# Mutations in a nanobody modelled against KaiC3

The target was the KaiC domain of circadian clock protein KaiC3 from Synechocystis sp.

Target sequence: IRITSGSEELDRMCGSGFFRDSIILVSGATGTGKTLMVTEFMDGGVANGERCLVFAFEESREQLIRNATGWGVDFKQMEKEGKLKVVCRYPETTNLENHLIMMKDIIQEFKPNRVAVDSLSALERVSTLKSFREFIIGLTSFIKQQEIGGLFTSTTPNLLGGASITDAHISTITDSIILLRYVEMYGEMRRGITVLKMRGSMHDKDIREFSIDHQGMHIGKPFRNVTGILAGT

Starting nanobody, numbered sequentially along the chain: EVQLVESGGGVVQPGRSLRLSCAASGFTISSYLMHWVRQAPGKGLEWIGNIFSSGTIRYNPSLKSLVTISRDDSTNTLYLQMNSLRAEDTAIYYCARGYSSRYIGEYWGKGTLVTVSS

Structure prediction before any mutation:
């Protein structure tokens, strides 16, 4: 069973959306659109009658609501109706084991269909490598056991092929990996999106340009590696 | 029981202005994202704009200079002011309650017909 990413264009790139009980990793540098993807994932879920939960370790609740409004999504209304729950925590207040216990308790109480964690990088920053790995395994196992769609964000390139042990564990247990990046073209910085991994489905292998406005994310044409005649002539 | 009733439609001459109303019952209009949407004869739905629970207003860029959305919390009513009407503005106009700009929602009015003709 497929669920929408919240973006029709991204759903097409993934071969008709994500699988319902999958773990999706969204990786990219600050400012590339990771929180927007969280916002759209929540929006798509609520629009389909689902209960959605966000664990935020980077931004305040008010900032998340303001950002969502800026992208055309009314988080305040969704929370008022009990369709969305936003849980904001300061990562340094306790260890990862306690964060995991708290997160499991909230998931069991709220009974969401979708969970987002924004960001794994915030939790990684305050932990040892070993404790972070145990946290990821514990959380992903719990989410999959509950048949919940999980979307996690990270700023670390280590998740995609670095020397980090965390990278190897996350890659193995994720069903979908989406990379957001800045791409330089003709002196301009543009945003690109790539589906790097989609377990069990065909997926678009191009790097595609996307833009962000008051209606959210708009995925367009592929970047063809055309610096053109300048390189050859 | 959520209800939305549009009114204020009718036949108007090109170049004139018209204000449409959407009376809401069963909920407090200022607590929800509200949309205006129209459908011209034989065409698909066209989003006009919305007003968020926060009061923030967004418009379809192609219509931004021609329309104004407002709401009156004391009468629980959403308004669409349309100026410099053209024949192509002939449509059924709906208000709707939703969660976002992409997913307009489940609650729609029955619509009010605006016909712009000389």
């Amino acid at each position: 069973i497929r669920i929408t990413s919240g973006s029709e264009e991204l759903d097409r790139m993934c071969g008709s959306g994500f699988f319902r009980d999958s773990i999706i990793l969204v990786s990219g540098a600050t400012g590339t659109g990771k929180t927007l993807m969280v916002t759209e994932f929540m929006d798509g879920g609520v629009a389909n009658g689902e209960r959605c939960l966000v664990f935020a370790f980077e931004e305040s609740r008010e900032q998340l609501i303001r950002n969502a409004t800026g992208w055309g999504v009314d988080f305040k209304q969704m929370e008022k109706e009990g369709k969305l729950k936003v849980v904001c925590r300061y990562p340094e207040t306790t260890n990862l084991e306690n964060h995991l216990i708290m997160m499991k308790d909230i998931i069991q109480e709220f009974k969401p269909n979708r969970v987002a964690v924004d960001s794994l990088s915030a939790l990684e920053r305050v932990s040892t490598l070993k404790s972070f790995r145990e946290f990821i395994i514990g959380l992903t196992s719990f989410i999959k056991q509950q048949e919940i769609g999980g979307l996690f964000t990270s700023t670390t390139p280590n998740l995609l092929g670095g020397a980090s042990i965390t990278d190897a564990h996350i890659s193995t247990i994720t069903d979908s990996i989406i990379l957001l990046r800045y791409v330089e073209m003709y002196g301009e910085m543009r945003r690109g999106i790539t589906v790097l991994k989609m377990r069990g489905s065909m997926h678009d292998k191009d790097i595609r340009e996307f833009s962000i406005d008051h209606q959210g994310m708009h995925i367009g044409k592929p970047f063809r590696n055309v610096t053109g005649i300048l390189a050859g002539t | 029981e959520v209800q939305l009733v549009e009114s204020g439609g009718g036949v108007v001459q090109p170049g004139r202005s018209l204000r449409l109303s959407c009376a809401a019952s069963g909920f407090t209009i200022s607590s929800y994202l509200m949309h205006w949407v129209r459908q011209a004869p034989g065409k698909g739905l066209e989003w006009i704009g919305n007003i968020f629970s926060s009061g923030t207003i967004r418009y379809n860029p192609s219509l931004k200079s021609l329309v104004t959305i407002s709401r009156d919390d004391s009468t629980n009513t959403l308004y669409l002011q349309m100026n410099s009407l053209r024949a192509e503005d002939t449509a059924i106009y709906y208000c709707a309650r939703g969660y976002s700009s992409r997913y307009i929602g489940e609650y729609w009015g029955k619509g009010t017909l605006v016909t712009v003709s000389s």

All structures and effects on binding were computed predictions, not measurements.

## Round 1: Y59L and Y103N

The Y59L/Y103N variant was predicted to bind about as well as the starting design, and neither mutation was kept. In CDR3, Y103 had packed against target D43, G44 and A47 and hydrogen-bonded to the G6 backbone. The smaller asparagine kept the A47 contact and formed a hydrogen bond to D43, possibly offsetting the lost packing. In CDR2, Y59 had only grazed target H214, and leucine made no lasting contact.

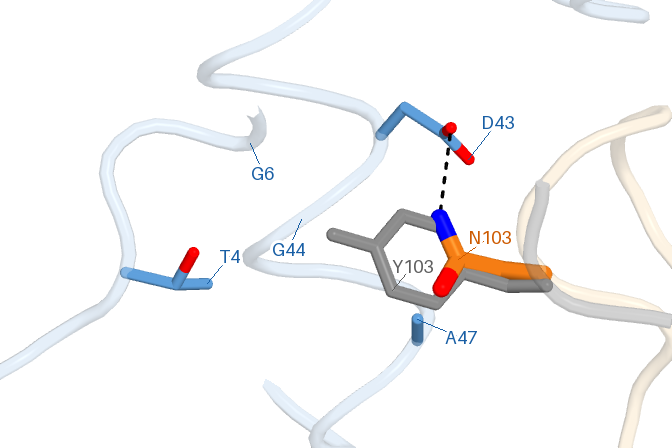
Y103N near target T4, G6, D43, G44 and A47, with the old side chain gray, the new one orange and target residues blue. Each close-up shows one of several predicted models, with close polar atoms joined by dashes; the discussion ignores those that don't recur across predictions.

## Round 2: S31W

The computed effect of S31W was roughly neutral, and serine stayed. In CDR1, a hydrogen bond to target K80 gave way to packing against the same lysine, apparently an even trade.

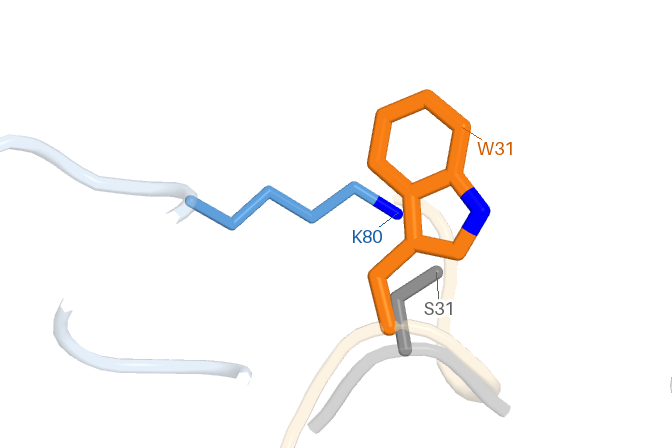
S31W beside target K80.

## Round 3: Y59S

The Y59S variant probably lost predicted affinity and was set aside. Tyrosine had only brushed target H214, and serine found no stable partner, so the local contacts explained little. Elsewhere, binder S31 lost its hydrogen bond to target K80, while binder Y32 gained packing there.

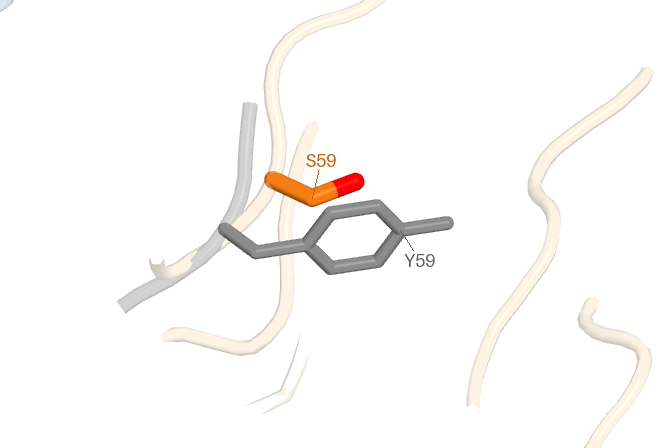
Y59S, with no target residue close enough to be drawn.

## Round 4: Y32Q and R102L

With Y32Q and R102L, modelled binding appeared greatly diminished, and the pair was rejected. Y32 in CDR1 had packed against target Q77 and E81 and hydrogen-bonded to the latter. R102 in CDR3 had formed a salt bridge with target E40 and hydrogen bonds to the backbones of G6, Q215 and M217. The variant could not be placed reliably on the target, and this round alone could not separate the two mutations.

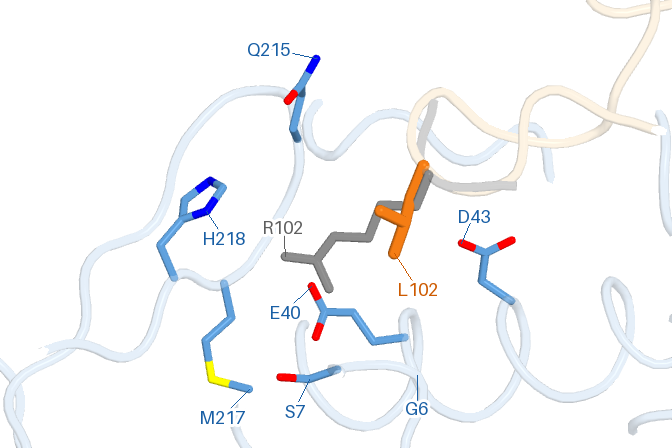
R102L among target residues including G6, E40, Q215 and M217.

## Round 5: R58N

With R58N on the binder, expected affinity roughly matched the best design so far, which was retained. This CDR2 arginine had lightly touched target T69, G70 and H214. Asparagine packed against H214, but binder S31, L33 and S53 each lost a hydrogen bond, perhaps cancelling any benefit.

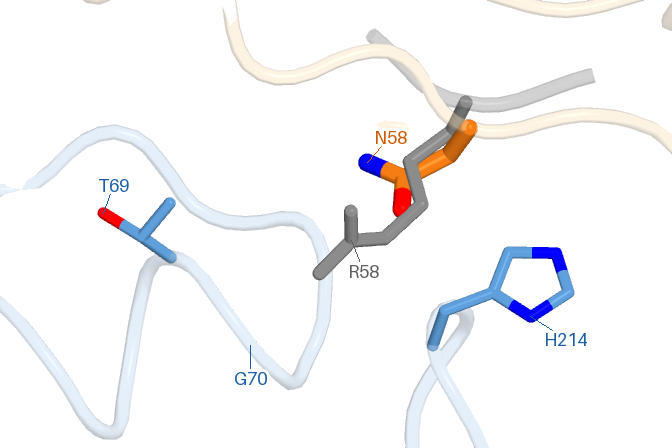
R58N near target T69, G70 and H214.

## Round 6: R102N

The R102N variant was predicted to bind worse and was dropped. No dependable binding geometry emerged. Asparagine can donate hydrogen bonds, but it is neutral and was probably too short to replace arginine's links to target E40 and the nearby backbone.

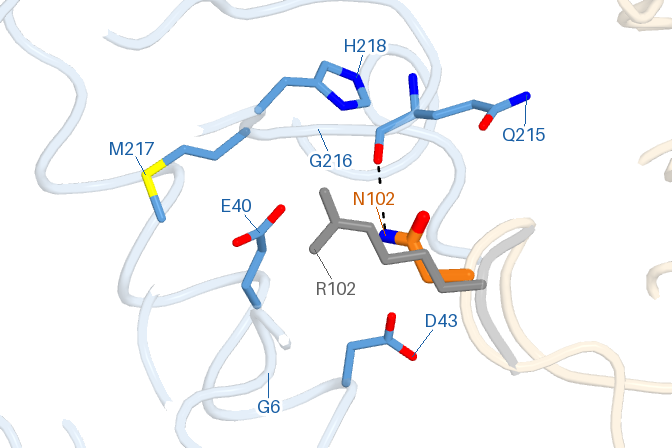
R102N with target residues including G6, E40, Q215 and M217.

## Round 7: Y103W

Y103W was about neutral for computed binding and was not adopted. Tryptophan preserved the packing against target D43, G44 and A47, extended it to T4 and G6, and hydrogen-bonded to D43 instead of the G6 backbone. The surface seemed to accept a larger ring without rewarding it.

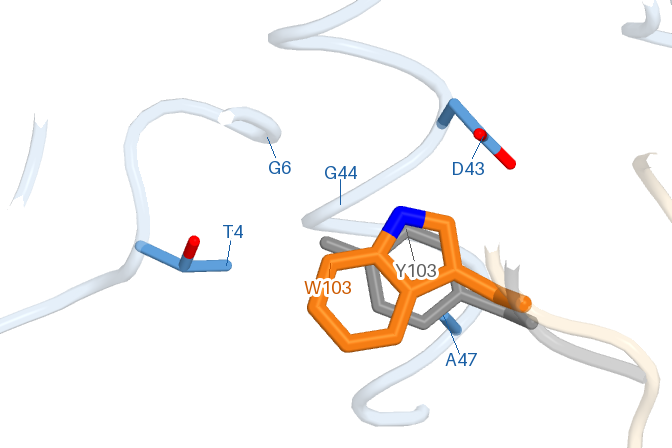
Y103W beside target T4, G6, D43, G44 and A47.

## Round 8: R97N

The R97N variant was expected to keep about the same affinity, and arginine remained. The salt bridge from this CDR3 position to target E81 disappeared, and asparagine made no consistent contact. Either the bridge contributed little, or new hydrogen bonds from binder R58 to the target backbone at T69 and H214 compensated.

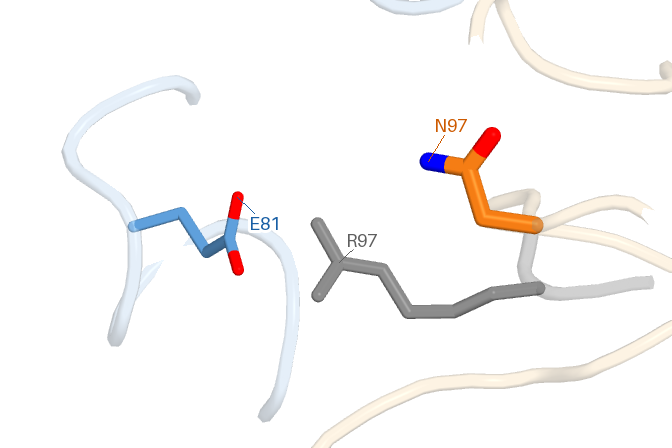
R97N near target E81.

## Round 9: S31E and S100Q

In the presence of S31E and S100Q, predicted binding fell sharply, and both were discarded. S31 had hydrogen-bonded to target K80, while S100 in CDR3 had hydrogen-bonded to target D43 and packed against V73. The variant's placement was uncertain. Glutamine may have been too long for the space at position 100, although a cost from S31E could not be excluded.

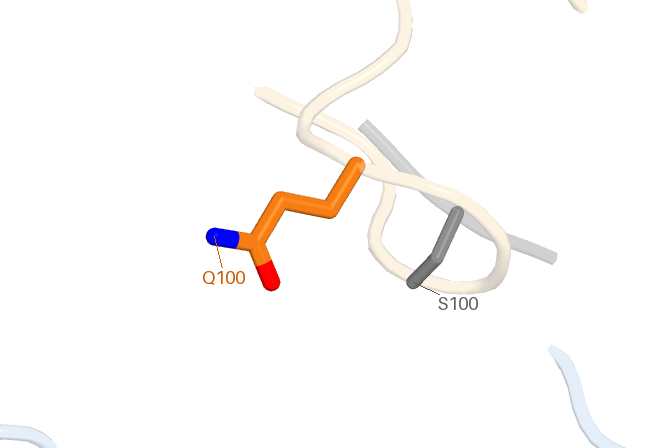
S100Q, with the old binder laid onto the new pose and no target residue close enough to be drawn.

## Round 10: R102L

With R102L alone, computed affinity decreased greatly, so arginine was retained. The model gave no trustworthy complex. Leucine's side chain offers neither a charge for target E40 nor donors for the target backbone, which plausibly explained the loss. This mutation would have sufficed to produce the large drop in round 4.

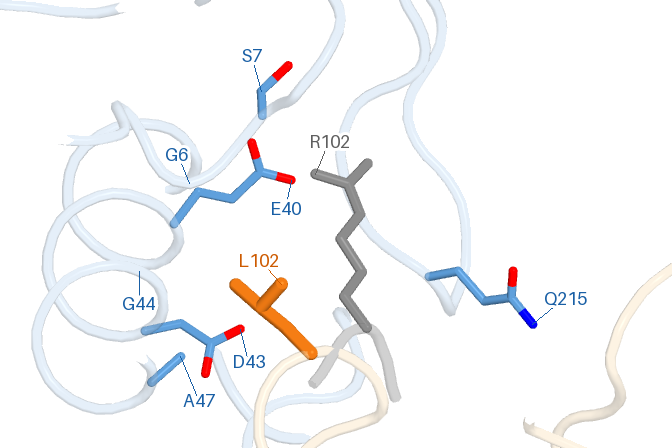
R102L near target residues including G6, E40, D43 and Q215.

## Round 11: Y32H and R58N

For the Y32H/R58N variant, predicted binding was little different, and the starting design stood. Histidine gave up tyrosine's contacts with target E81 and only skimmed Q77. N58 packed against and hydrogen-bonded to target H214, which arginine had hardly engaged, and binder E106 gained a salt bridge to target K83. These gains may have balanced the losses in CDR1.

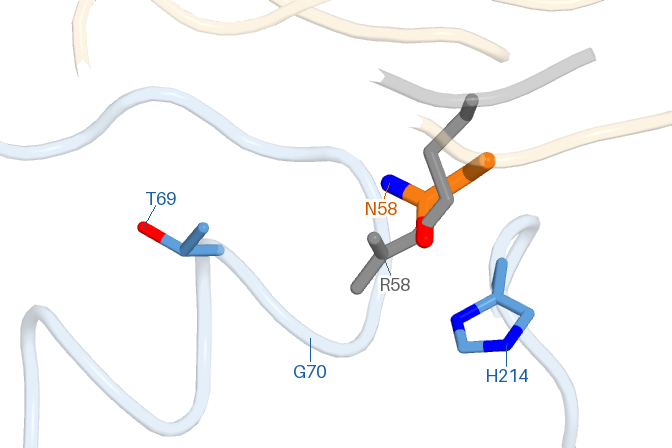
R58N beside target T69, G70 and H214.

## Round 12: Y103Q

The modelled effect of Y103Q was unfavorable, and tyrosine stayed. Glutamine retained packing against target A47 but lost G6, D43 and G44, and the neighboring binder R102 lost its hydrogen bond to the target M217 backbone. Tyrosine, tryptophan and asparagine had all engaged D43, suggesting that this contact mattered more than an aromatic ring itself, though asparagine was tested only alongside Y59L.

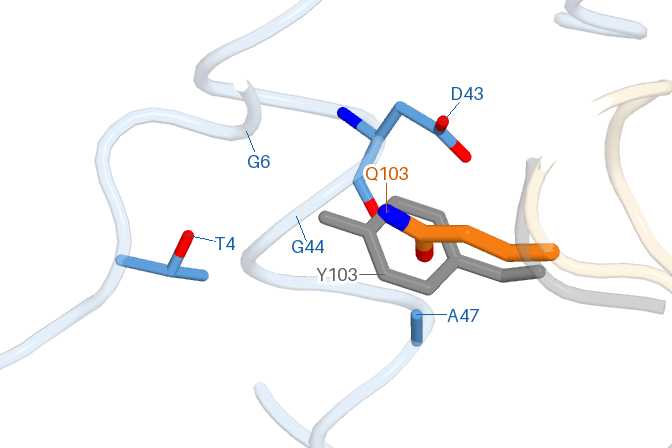
Y103Q with target T4, G6, D43, G44 and A47.

## Round 13: L33K

The L33K variant was predicted to lose much affinity and was rejected. L33 in CDR1 had hydrogen-bonded to target Q77 through its backbone, which lysine could also do, so that contact did not explain the result. No reliable complex was obtained. One possibility was that a long, charged side chain fitted poorly at the base of the loop.

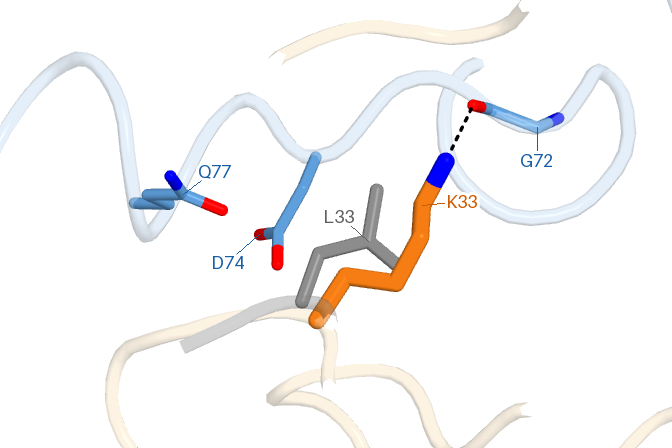
L33K near target G72, D74 and Q77.

## Round 14: S54N and S100V

With S54N and S100V, computed binding appeared far weaker, and neither was carried forward. S54 in CDR2 had scarcely reached target T69, whereas S100 had engaged target D43 and V73. The new binding geometry was unresolved. Valine is branched and lacks the hydroxyl that bonded to D43. Together with round 9, this hinted at a need for a small polar residue at position 100, but neither round isolated it.

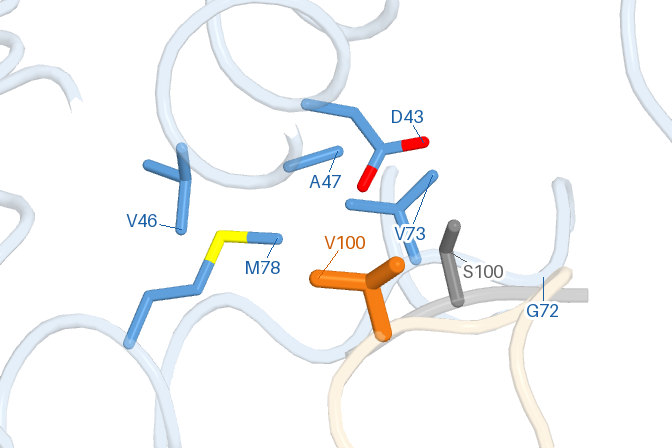
S100V among target D43, V46, A47, G72, V73 and M78.

## Round 15: R58F

With R58F on the binder, predicted affinity increased, and the variant became the best design so far. Phenylalanine packed against target T69 and H214, where arginine had made only glancing contact. A rigid ring probably lay against the threonine and histidine more readily than a flexible, charged chain.

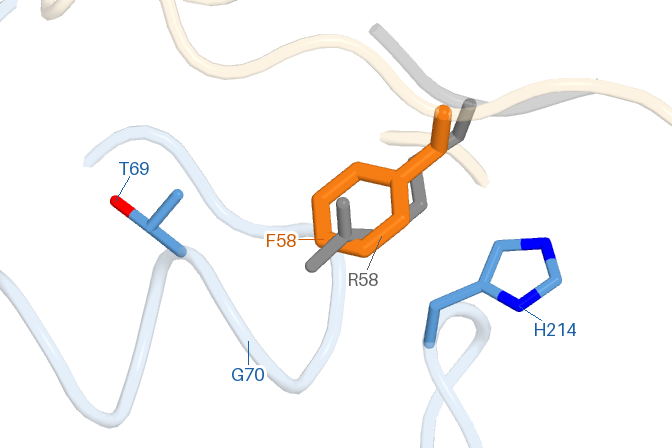
R58F near target T69, G70 and H214.

## Round 16: G98S

Adding G98S to the R58F design gave a variant predicted to bind better, and it was carried forward. Both glycine and serine at this CDR3 position made a backbone hydrogen bond to target Q77, so the contacts did not account for the gain. Serine may have restricted the loop's flexibility.

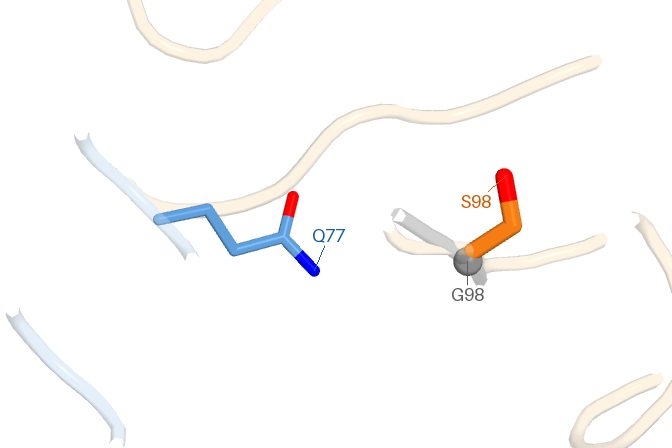
G98S beside target Q77.

## Round 17: F52L and S101T

The combined effect of F52L and S101T was unfavorable for modelled binding, leaving R58F/G98S as the best design so far. F52 in CDR2 had rested against target T69, G72, V73 and D74, but leucine held no persistent contact here. In CDR3, T101 kept serine's backbone hydrogen bond with target G72 and added packing against it. Binder S31 and L33 lost their hydrogen bonds to target K80 and Q77, and new salt bridges elsewhere apparently did not compensate. Neither mutation could be singled out.

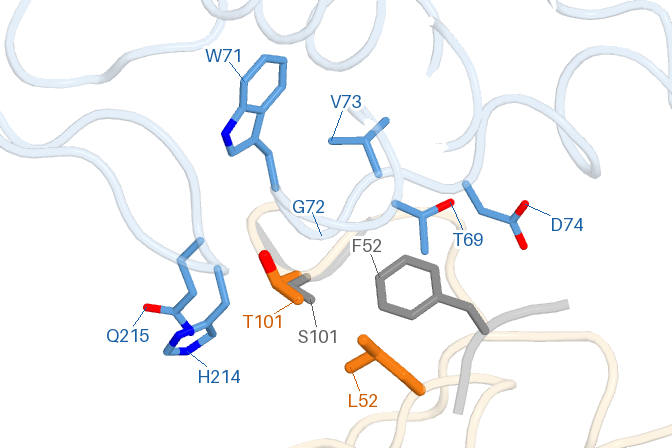
S101T and F52L with target residues including T69, G72, V73, D74 and Q215.

## Round 18: F52L and S98G

The F52L/S98G variant showed a large gain in predicted affinity and became the best design so far. Leucine now packed against target T69, G72 and D74, giving up only phenylalanine's contact with V73. The restored glycine kept the backbone hydrogen bond to target Q77. Binder F58 gained packing against target G70, and binder R97 regained its salt bridge with target E81.

This variant differed from the round 15 design only by F52L and ranked above it, so leucine was favored when G98 and S101 were present. The contrast with round 17 suggested that its fit depended on those CDR3 residues, perhaps because positions 52 and 101 both met target G72.

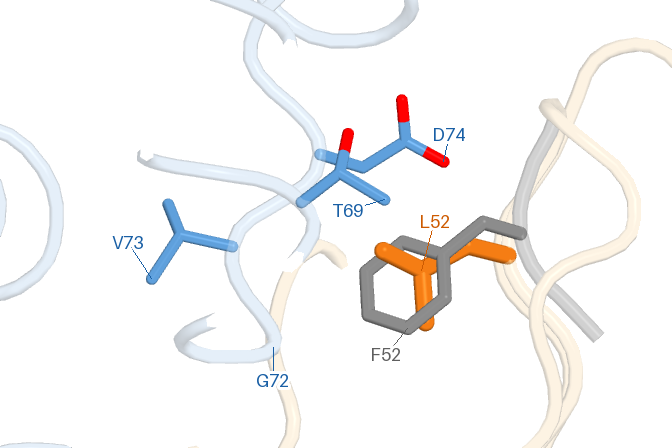
F52L beside target T69, G72, V73 and D74.

## The design with F52L and R58F

The best design overall carried F52L and R58F, with position 98 back to glycine. It was predicted to bind far better than the start, and its interface was modelled with confidence.

Final sequence: EVQLVESGGGVVQPGRSLRLSCAASGFTISSYLMHWVRQAPGKGLEWIGNILSSGTIFYNPSLKSLVTISRDDSTNTLYLQMNSLRAEDTAIYYCARGYSSRYIGEYWGKGTLVTVSS

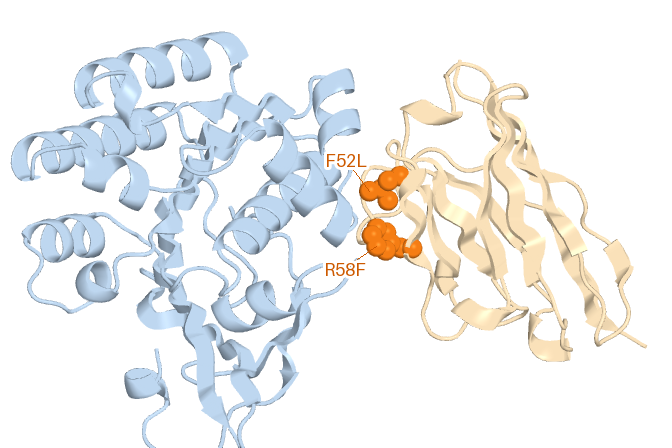
The final complex, with the target pale blue, the binder pale orange and the F52L and R58F side chains as orange spheres.

## What the predictions favored

The clearest preference was for arginine at binder position 102, whose long, charged side chain finally reached target E9, E40 and the backbones of G6, Q215 and M217. Nearby, the predictions favored a residue at 103 that engaged target D43, such as tyrosine or tryptophan, and probably a small serine at 100. Binder Y99 packed broadly against target V46, Q77, M78, E81 and K83, but was never varied.

The gains in the final design came from hydrophobic packing in CDR2: phenylalanine at 58 against target G70, G72 and H214, and leucine at 52 against target T69, G72 and D74, accompanied by binder G98 and S101. Binder positions 31, 32 and 97 each tolerated a substitution in at least one variant, despite their polar contacts.

The predictions disfavored leucine or asparagine at 102, lysine in place of leucine at 33, glutamine at 103 and probably serine at 59. They also disfavored both paired variants that enlarged S100, and L52 combined with S98 and T101.